Q: The target is a helix-hairpin-helix DNA-binding motif class 1 domain-containing protein from Bacteria candidate phyla.

Target sequence: MLALSGAILLGSGVSLGIGFSQLQVPHPEFQAQGLSQPSQQPDSSVEQAAEFPININTASTLALEALPGIGPSKAAAIAAYREDQGEFKSISEIQNVPGIGPKIYAQIKDLITVK

Starting nanobody, numbered sequentially along the chain: QVQLQESGGGLVQSGGSLRLSCAASRNLSRLKANGWYRQAPGNQRELVASIISSGKTNYVDSVKGRFTISRDIAENTVYLQMNSLNPEDTAVYYCKGYRSRDDDHYDYWGKGTQVTVSS

Predicted structure:
């Protein structure tokens, strides 16, 4: 068994004759603590599955990855382009993004929109 | 214009399975993408799964591993296989088709089929 240190520990309050009634409510924020797994909630990232057509001006990088030929690197490039150069005014402008040329554009043009 | 009609809904116990079918009135290959959506009472309709003409599929996190979308071009039918159902899956399920033509976008919706999962 058992570790018993009278100090505290172990996650569980196994009672081995112990009388400390403690906080069994493990508050996730006991700060400083490891923070080791910050599985945060990205929030409205409601869906990673994309609704087609995908709006290239508003879609998250995860949604953009649903497009054929678009992996994480190209999705990040699309997002960077629209932040740097402003919203796409037509779907064909996506070809100005590095890595997206005519071959990839032909695969995605029917699956994207700017409105 | 494409007409879509769902079937296969019904009442099932928790842990059970159902397969939904969505028959298309015209050649399914005209659609660039298909999807299944669901709407529980009092909620907004939400995407469940989608598939594009290349066969690539996408799912929302709450159904990954339990639901599978597929298309059968020869039968002109889109399917949603639903396994390990739980009461939170209770909703009306709608089939959607998406077509793009000359920069115009067309959505086609079925009438919906009720799925009820009892505990």
């Amino acid at each position: 068994m058992l570790a018993l240190s009278g100090a505290i520990l172990l996650g569980s309050g196994v009672s081995l004759g112990i009388g400390f009634s403690q906080l069994q409510v493990p508050h996730p924020e006991f700060q400083a603590q490891g923070l080791s797994q910050p599985s945060q909630q990205p929030d409205s990232s409601v869906e990673q599955a994309a609704e087609f057509p995908i709006n290239i001006n508003t879609a998250s990088t995860l949604a953009l990855e649903a497009l054929p030929g678009i992996g994480p690197s190209k999705a990040a490039a699309i997002a960077a382009y629209r932040e740097d150069q402003g919203e796409f005014k037509s779907i064909s402008e996506i070809q100005n993004v590095p890595g997206i040329g005519p071959k990839i554009y032909a695969q995605i043009k029917d699956l994207i929109t700017v409105k | 214009q494409v007409q879509l009609q769902e079937s296969g809904g019904g009442l099932v116990q928790s842990g059970g399975s159902l397969r939904l079918s969505c028959a298309a009135s015209r050649n399914l290959s005209r659609l660039k993408a298909n999807g299944w959506y669901r709407q529980a009472p009092g909620n907004q309709r939400e995407l469940v799964a989608s598939i594009i003409s290349s066969g690539k599929t996408n799912y929302v996190d709450s159904v990954k591993g339990r639901f599978t979308i597929s298309r059968d071009i020869a039968e002109n039918t889109v399917y949603l296989q639903m396994n390990s159902l739980n009461p939170e899956d209770t909703a009306v399920y709608y089939c959607k088709g998406y077509r793009s033509r000359d920069d115009d976008h067309y959505d086609y919706w079925g009438k919906g089929t009720q799925v009820t999962v009892s505990s």

A: None of these binders has been made or tested; all structures and binding effects are predictions.

Q: Does D103N retain, exceed or fall short of the starting design's predicted binding?

A: It retains it. The binder's D103, in CDR3, only grazes target I91, and asparagine makes no lasting contact, so the charge seems to matter little here. Binder N58 also moves from target A49 to A66. The starting design remains the current lead.

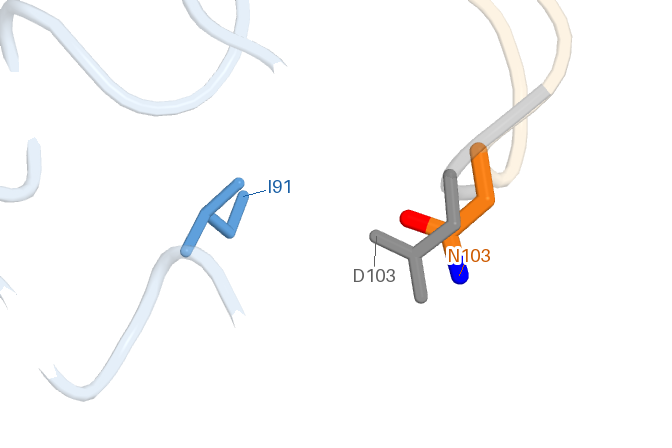
D103N near target I91, with the old side chain in gray, the new one in orange and target residues in blue. Only one of the repeated predictions is pictured each time, with dashes for its possible hydrogen bonds; the text follows the consensus of the predictions, so the two can differ.

Q: K32V+K56I: keep or toss, binding-wise?

A: Either, since predicted binding is about the same; the current lead stays. In CDR1, valine gives up lysine's salt bridge with target D110 and rests against target L111. In CDR2, isoleucine trades a hydrogen bond to the target's E65 backbone and contact with A66 for contact with P68. Binder N58 and H105 also lose touch with target A49 and T113, respectively. The two edits' effects cannot be separated.

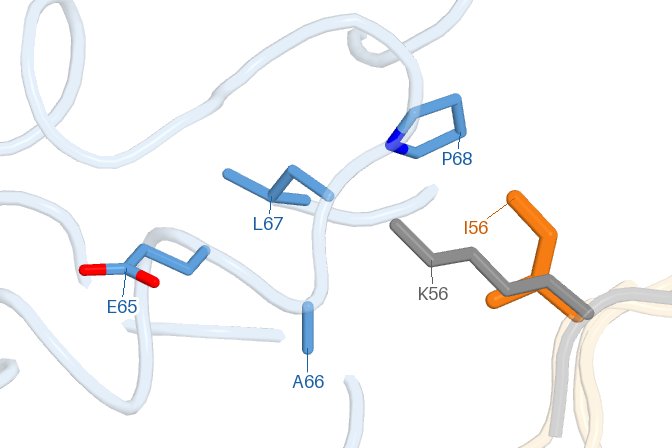
The K56I edit with target E65, A66, L67 and P68.

Q: What's the likely effect of N58S?

A: Likely a gain in binding, so this variant becomes the current lead. Asparagine at this CDR2 position lies against target A49. Serine keeps that contact and adds a hydrogen bond to the target's A50 backbone. Its short side chain probably places a hydroxyl well against this loop, outweighing the lost contact between binder H105 and target T113.

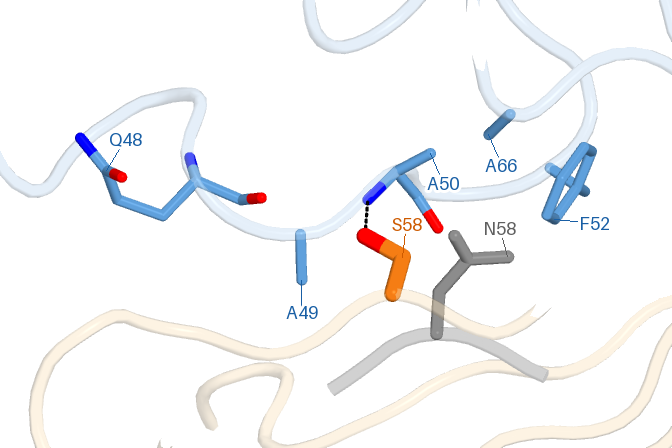
N58S beside target Q48, A49, A50, F52 and A66.

Q: If S50V were made, would binding to the target suffer?

A: Yes, predicted binding would suffer badly, and the edit is dropped. Binder S50, in CDR2, hydrogen-bonds to the target's A50 backbone and touches its F52. With valine, no reliable bound arrangement emerges. Valine cannot make that side-chain bond, and its branching may crowd the site.

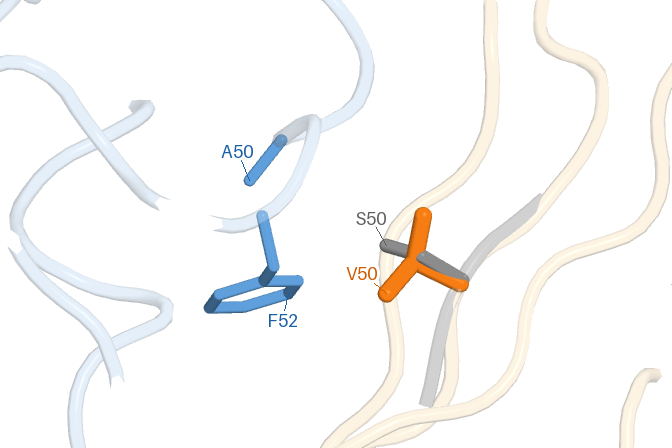
S50V laid onto the earlier design's pose, with target A50 and F52.

Q: Report the expected binding outcome of Y98L relative to the current lead.

A: Likely improved, and the edit is carried forward. Leucine keeps this CDR3 position against target F52 and P53, though tyrosine's hydrogen bond to the target's D110 backbone goes. The binder repositions: its S100 now bonds to that backbone, and its D103 contacts target I91 and bonds through its own backbone to target K115. Binder K56 loses a bond to the target's L67 backbone. A smaller hydrophobic side chain may let CDR3 settle more snugly.

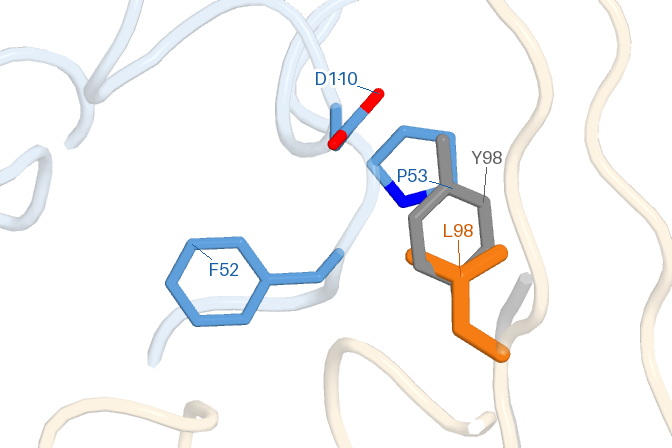
Y98L with target F52, P53 and D110, the old binder laid onto the new pose.

Q: Explain how D104Q changes binding to the target.

A: It leaves predicted binding as is, and the current lead stands. Binder D104, in CDR3, forms a salt bridge with target K115, while glutamine finds no steady partner. The pose shifts, and binder D103 also loses its bond to K115. These links to the target's last residue apparently contribute little.

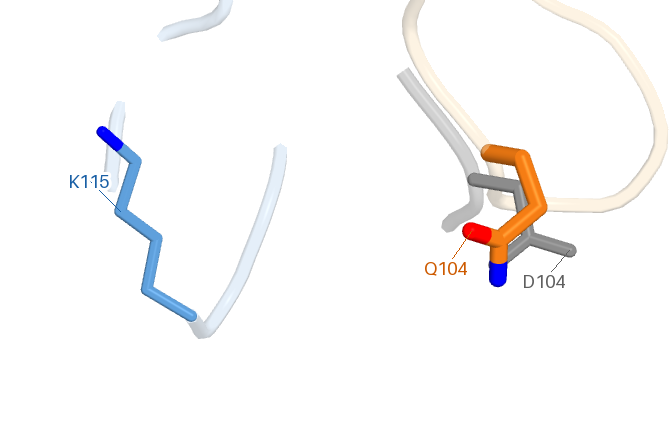
D104Q near target K115.

Q: Does S100N retain, exceed or fall short of the current lead's predicted binding?

A: It falls short and is set aside. Asparagine at this CDR3 position still touches target D110 but lacks serine's hydrogen bond to its backbone. Binder D103 and D104 also lose their contacts with target I91 and K115. The longer amide probably cannot bond at the same close range, unsettling the loop.

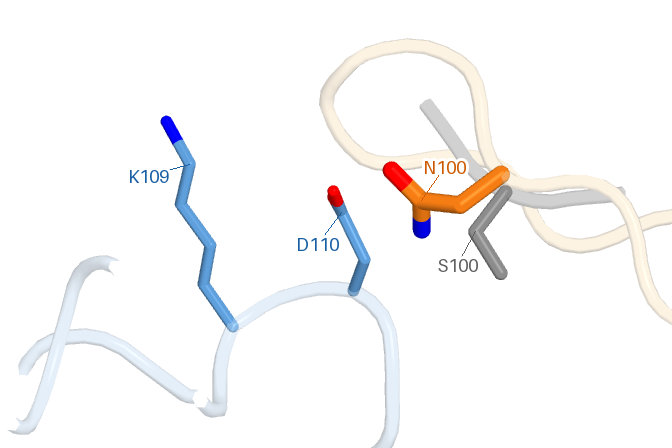
S100N with target K109 and D110.

Q: A33S: keep or toss, binding-wise?

A: Toss; predicted binding worsens sharply. Binder A33, in CDR1, sets its methyl group against target F52, and the serine variant has no dependable docked structure. The addition is tiny, but a hydroxyl in a close, nonpolar spot may shed water without finding a hydrogen-bond partner.

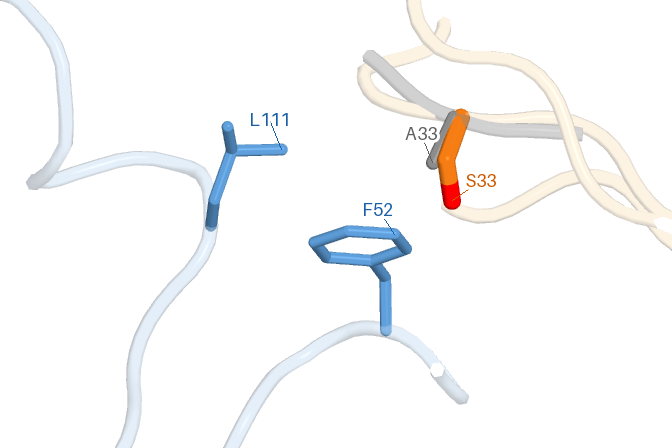
A33S laid onto the earlier design's pose, with target F52 and L111.

Q: What's the likely effect of K32V alone?

A: Likely a gain in binding, and it joins the current lead. Valine loses the salt bridge with target D110 but still touches that residue and adds L111. Hydrophobic contact seems worth more here than the charge pair.

In CDR3, binder S100 switches its bond from the backbone of target D110 to the side chain, binder H105 switches from the target's I112 backbone to that of D110, and binder D103 releases target K115. The earlier neutral result for K32V included K56I and a different background, so it does not conflict with this one.

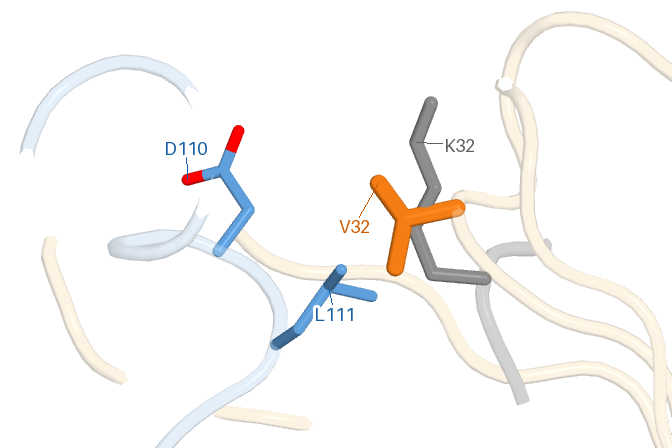
K32V with target D110 and L111.

Q: If K96R+D103P were made, would binding to the target suffer?

A: No, it is predicted to hold steady, and the current lead is unchanged. Both edits are in CDR3. Arginine preserves lysine's hydrogen bond to the target's F52 backbone, as suits another long, positive donor. At binder position 103, a glancing contact with target I91 gives way to an equally faint one with K115.

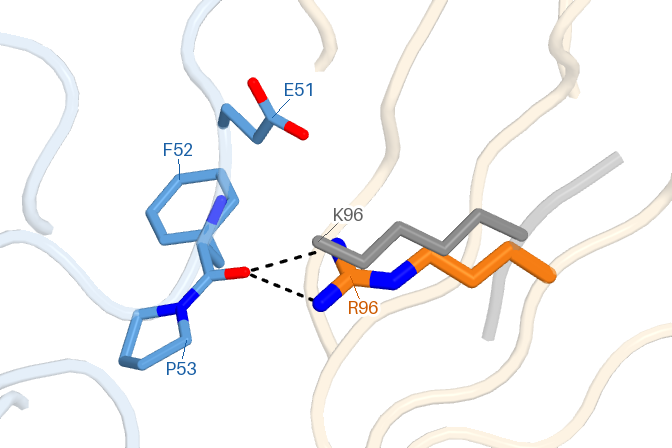
The K96R edit with target E51, F52 and P53.

Q: Report the expected binding outcome of S58N relative to the current lead.

A: Likely impaired, so serine stays. The restored asparagine touches target A50 but loses the hydrogen bond to its backbone and the contact with A49. Serine has now been favored in two backgrounds, which supports the idea that this bond matters.

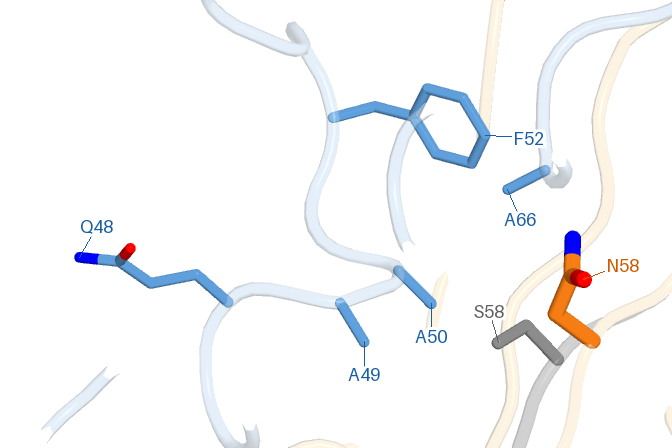
S58N beside target Q48, A49, A50, F52 and A66.

Q: Explain how V32I changes binding to the target.

A: It erodes predicted binding, so valine stays. Both side chains touch target D110 and L111, and the contacts do not explain the loss. Isoleucine's extra carbon may simply fit less well.

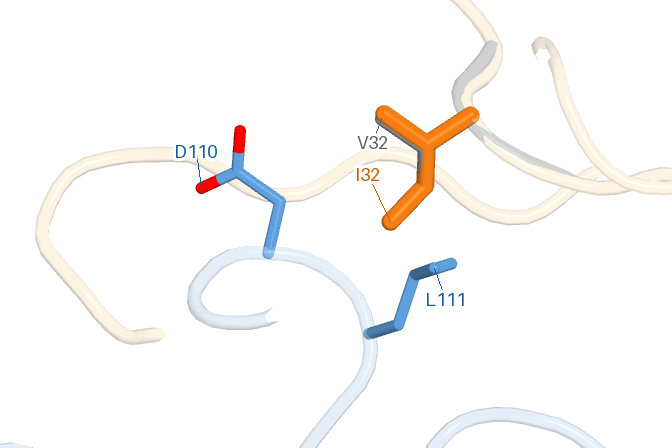
V32I with target D110 and L111, the old binder laid onto the new pose.

Q: Does S58I retain, exceed or fall short of the current lead's predicted binding?

A: It falls short and is not kept. Isoleucine contacts target A66, giving up serine's contact with A49 and its bond to the A50 backbone. The binder's framework residue L47 also loses touch with target A50. New nonpolar contact does not appear to replace a small, well-placed hydroxyl.

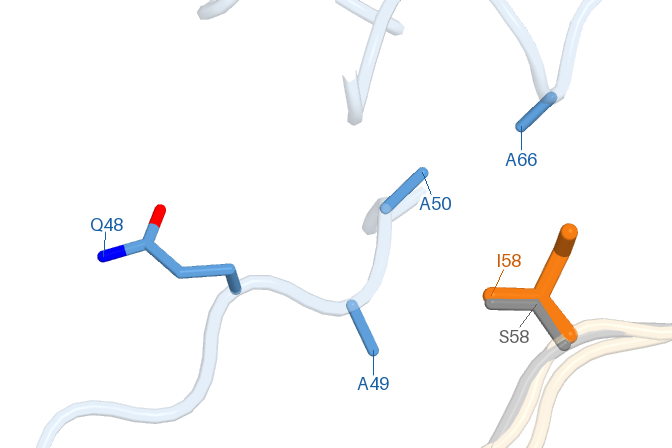
S58I with target Q48, A49, A50 and A66.

Q: S58E: keep or toss, binding-wise?

A: Toss; predicted binding is far worse, with no convincing placement on the target. Glutamate is longer than serine and cannot donate a hydrogen bond to the target's A50 backbone. Its negative charge may also clash with a loop that already carries target E47 and E51.

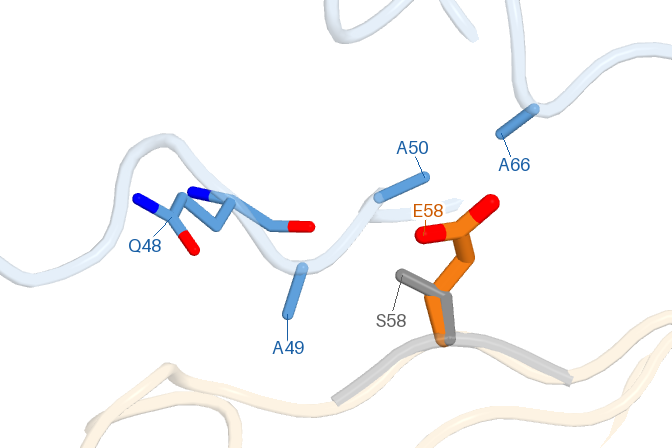
S58E laid onto the earlier design's pose, with target Q48, A49, A50 and A66.

Q: What's the likely effect of I52E+L98R?

A: Likely a large loss in binding, and neither edit is kept. Binder I52, in CDR2, nestles against target F52, P68 and L111, while binder L98 covers target F52 and P53. The variant yields no trustworthy complex. Burying charges on this hydrophobic patch is probably costly, though either edit or both could be responsible.

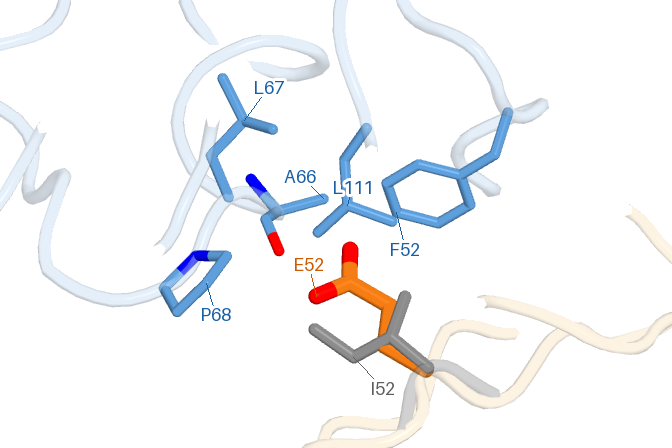
The I52E edit laid onto the earlier design's pose, with target F52, A66, L67, P68 and L111.

Q: If L98F were made, would binding to the target suffer?

A: Yes, predicted binding would suffer greatly, so leucine stays. Phenylalanine still meets target F52 and P53, but the pose shifts. Binder K96 loses its hydrogen bond to the target's F52 backbone, and binder S100 and H105 lose theirs to target D110. Since tyrosine also trails leucine, a rigid ring seems to fit poorly here, even when hydrophobic.

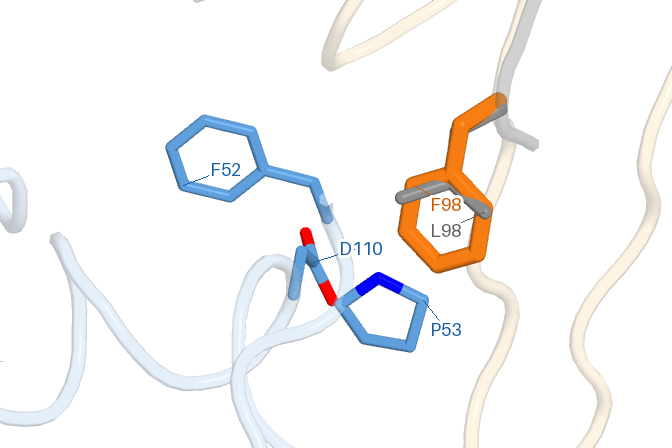
L98F with target F52, P53 and D110.

Q: Report the expected binding outcome of K56R relative to the current lead.

A: Likely comparable, and lysine remains. The binder's lysine bonds to the target's E65 backbone and touches A66; arginine bonds to the backbones of target E65 and L67. Either positive side chain seems able to serve the backbone carbonyls at this helix end.

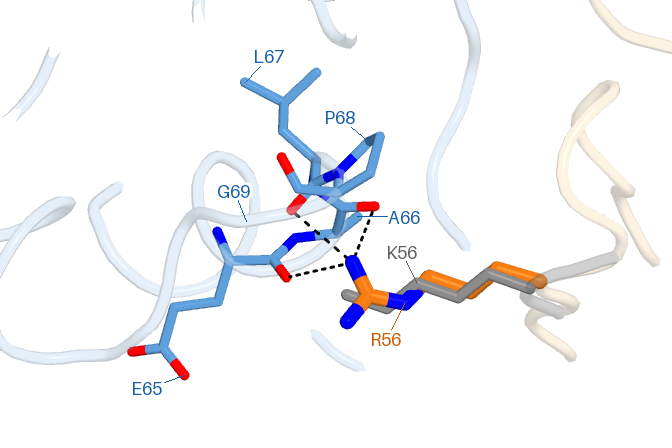
K56R with target E65, A66, L67, P68 and G69.

Q: Explain how R101E+D102G changes binding to the target.

A: It boosts predicted binding, and both edits enter the current lead. Neither original CDR3 residue has a steady target contact. The new glutamate has none either, and the glycine only brushes target I91 and K109.

The pose shifts, however. Binder S100 returns from the side chain of target D110 to its backbone, binder H105 returns to the target's I112 backbone, and binder D103 gains a hydrogen bond to target T113. The gain is plausibly indirect, through loop shape, and cannot be assigned to one edit.

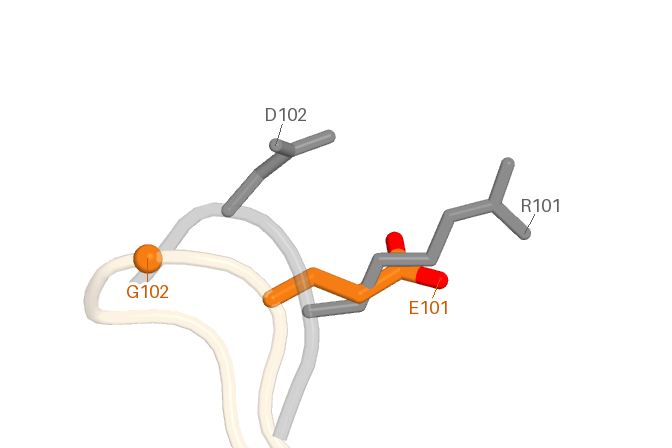
R101E+D102G, with no target residue close enough to be drawn.

Q: Does S100V retain, exceed or fall short of the current lead's predicted binding?

A: It falls short, so serine stays. Valine touches target D110 but cannot reproduce serine's bond to its backbone. As the pose shifts, binder H105 picks up a bond there, but binder V32 loses target D110 and binder D103 loses target I91 and T113. Together with S100N, this suggests that a small hydroxyl holds the loop in place.

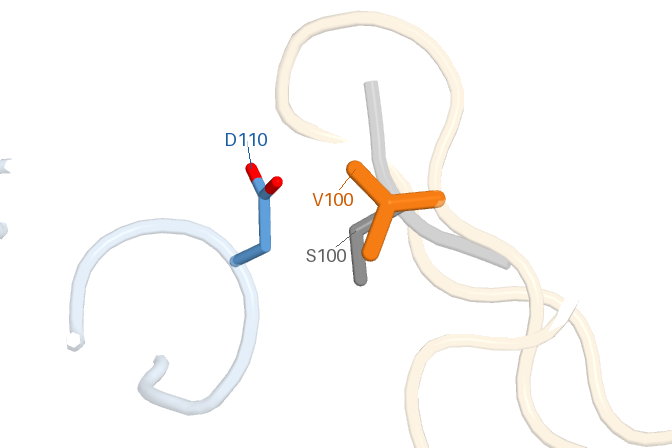
S100V with target D110.

Q: Which design comes out best overall?

A: The one carrying K32V+N58S+Y98L+R101E+D102G. It is predicted to bind far better than the starting design, with a confidently modelled interface.

Final sequence: QVQLQESGGGLVQSGGSLRLSCAASRNLSRLVANGWYRQAPGNQRELVASIISSGKTSYVDSVKGRFTISRDIAENTVYLQMNSLNPEDTAVYYCKGLRSEGDDHYDYWGKGTQVTVSS

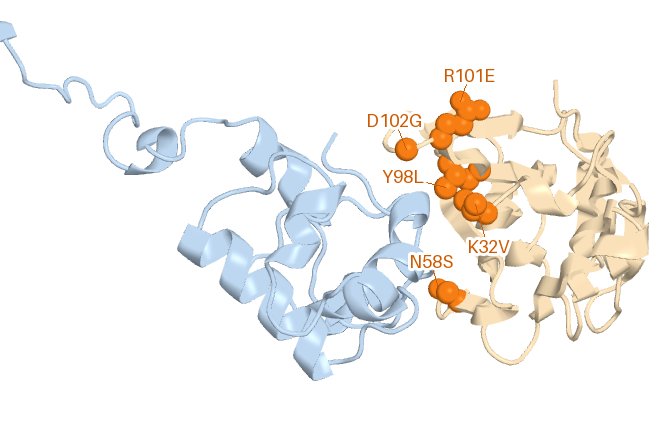
The whole final complex, with the target in pale blue, the binder in pale orange and the side chains that differ from the start as orange spheres.

Q: What does this target want from a binder?

A: The predictions favor compact nonpolar side chains around the target's F52, P53, P68 and L111 patch. The binder supplies V32, A33, I52 and L98, and fit matters: isoleucine at 32, serine at 33 and aromatic rings at 98 all fare worse, as does putting charges at 52 and 98 together.

They also favor hydrogen bonds to the target's backbone. Binder S50 and S58 reach target A50, and binder S100 reaches target D110; every larger replacement tried for these serines weakens predicted binding, especially valine at 50 and glutamate at 58. Binder K56 and K96 bond to the backbone at target E65 and F52, and both appear to tolerate arginine. The binder's framework residues Y37, L47 and D61 add contacts along target V46 to E51, but no variant probes them.

Binder positions 103 and 104 look more forgiving, while the pair at 101 and 102 may help by shaping CDR3. Salt bridges to target D110 and K115 appear dispensable. The predictions favor protecting the close hydrophobic fit and the three serines, and avoiding extra bulk or buried charge at those positions.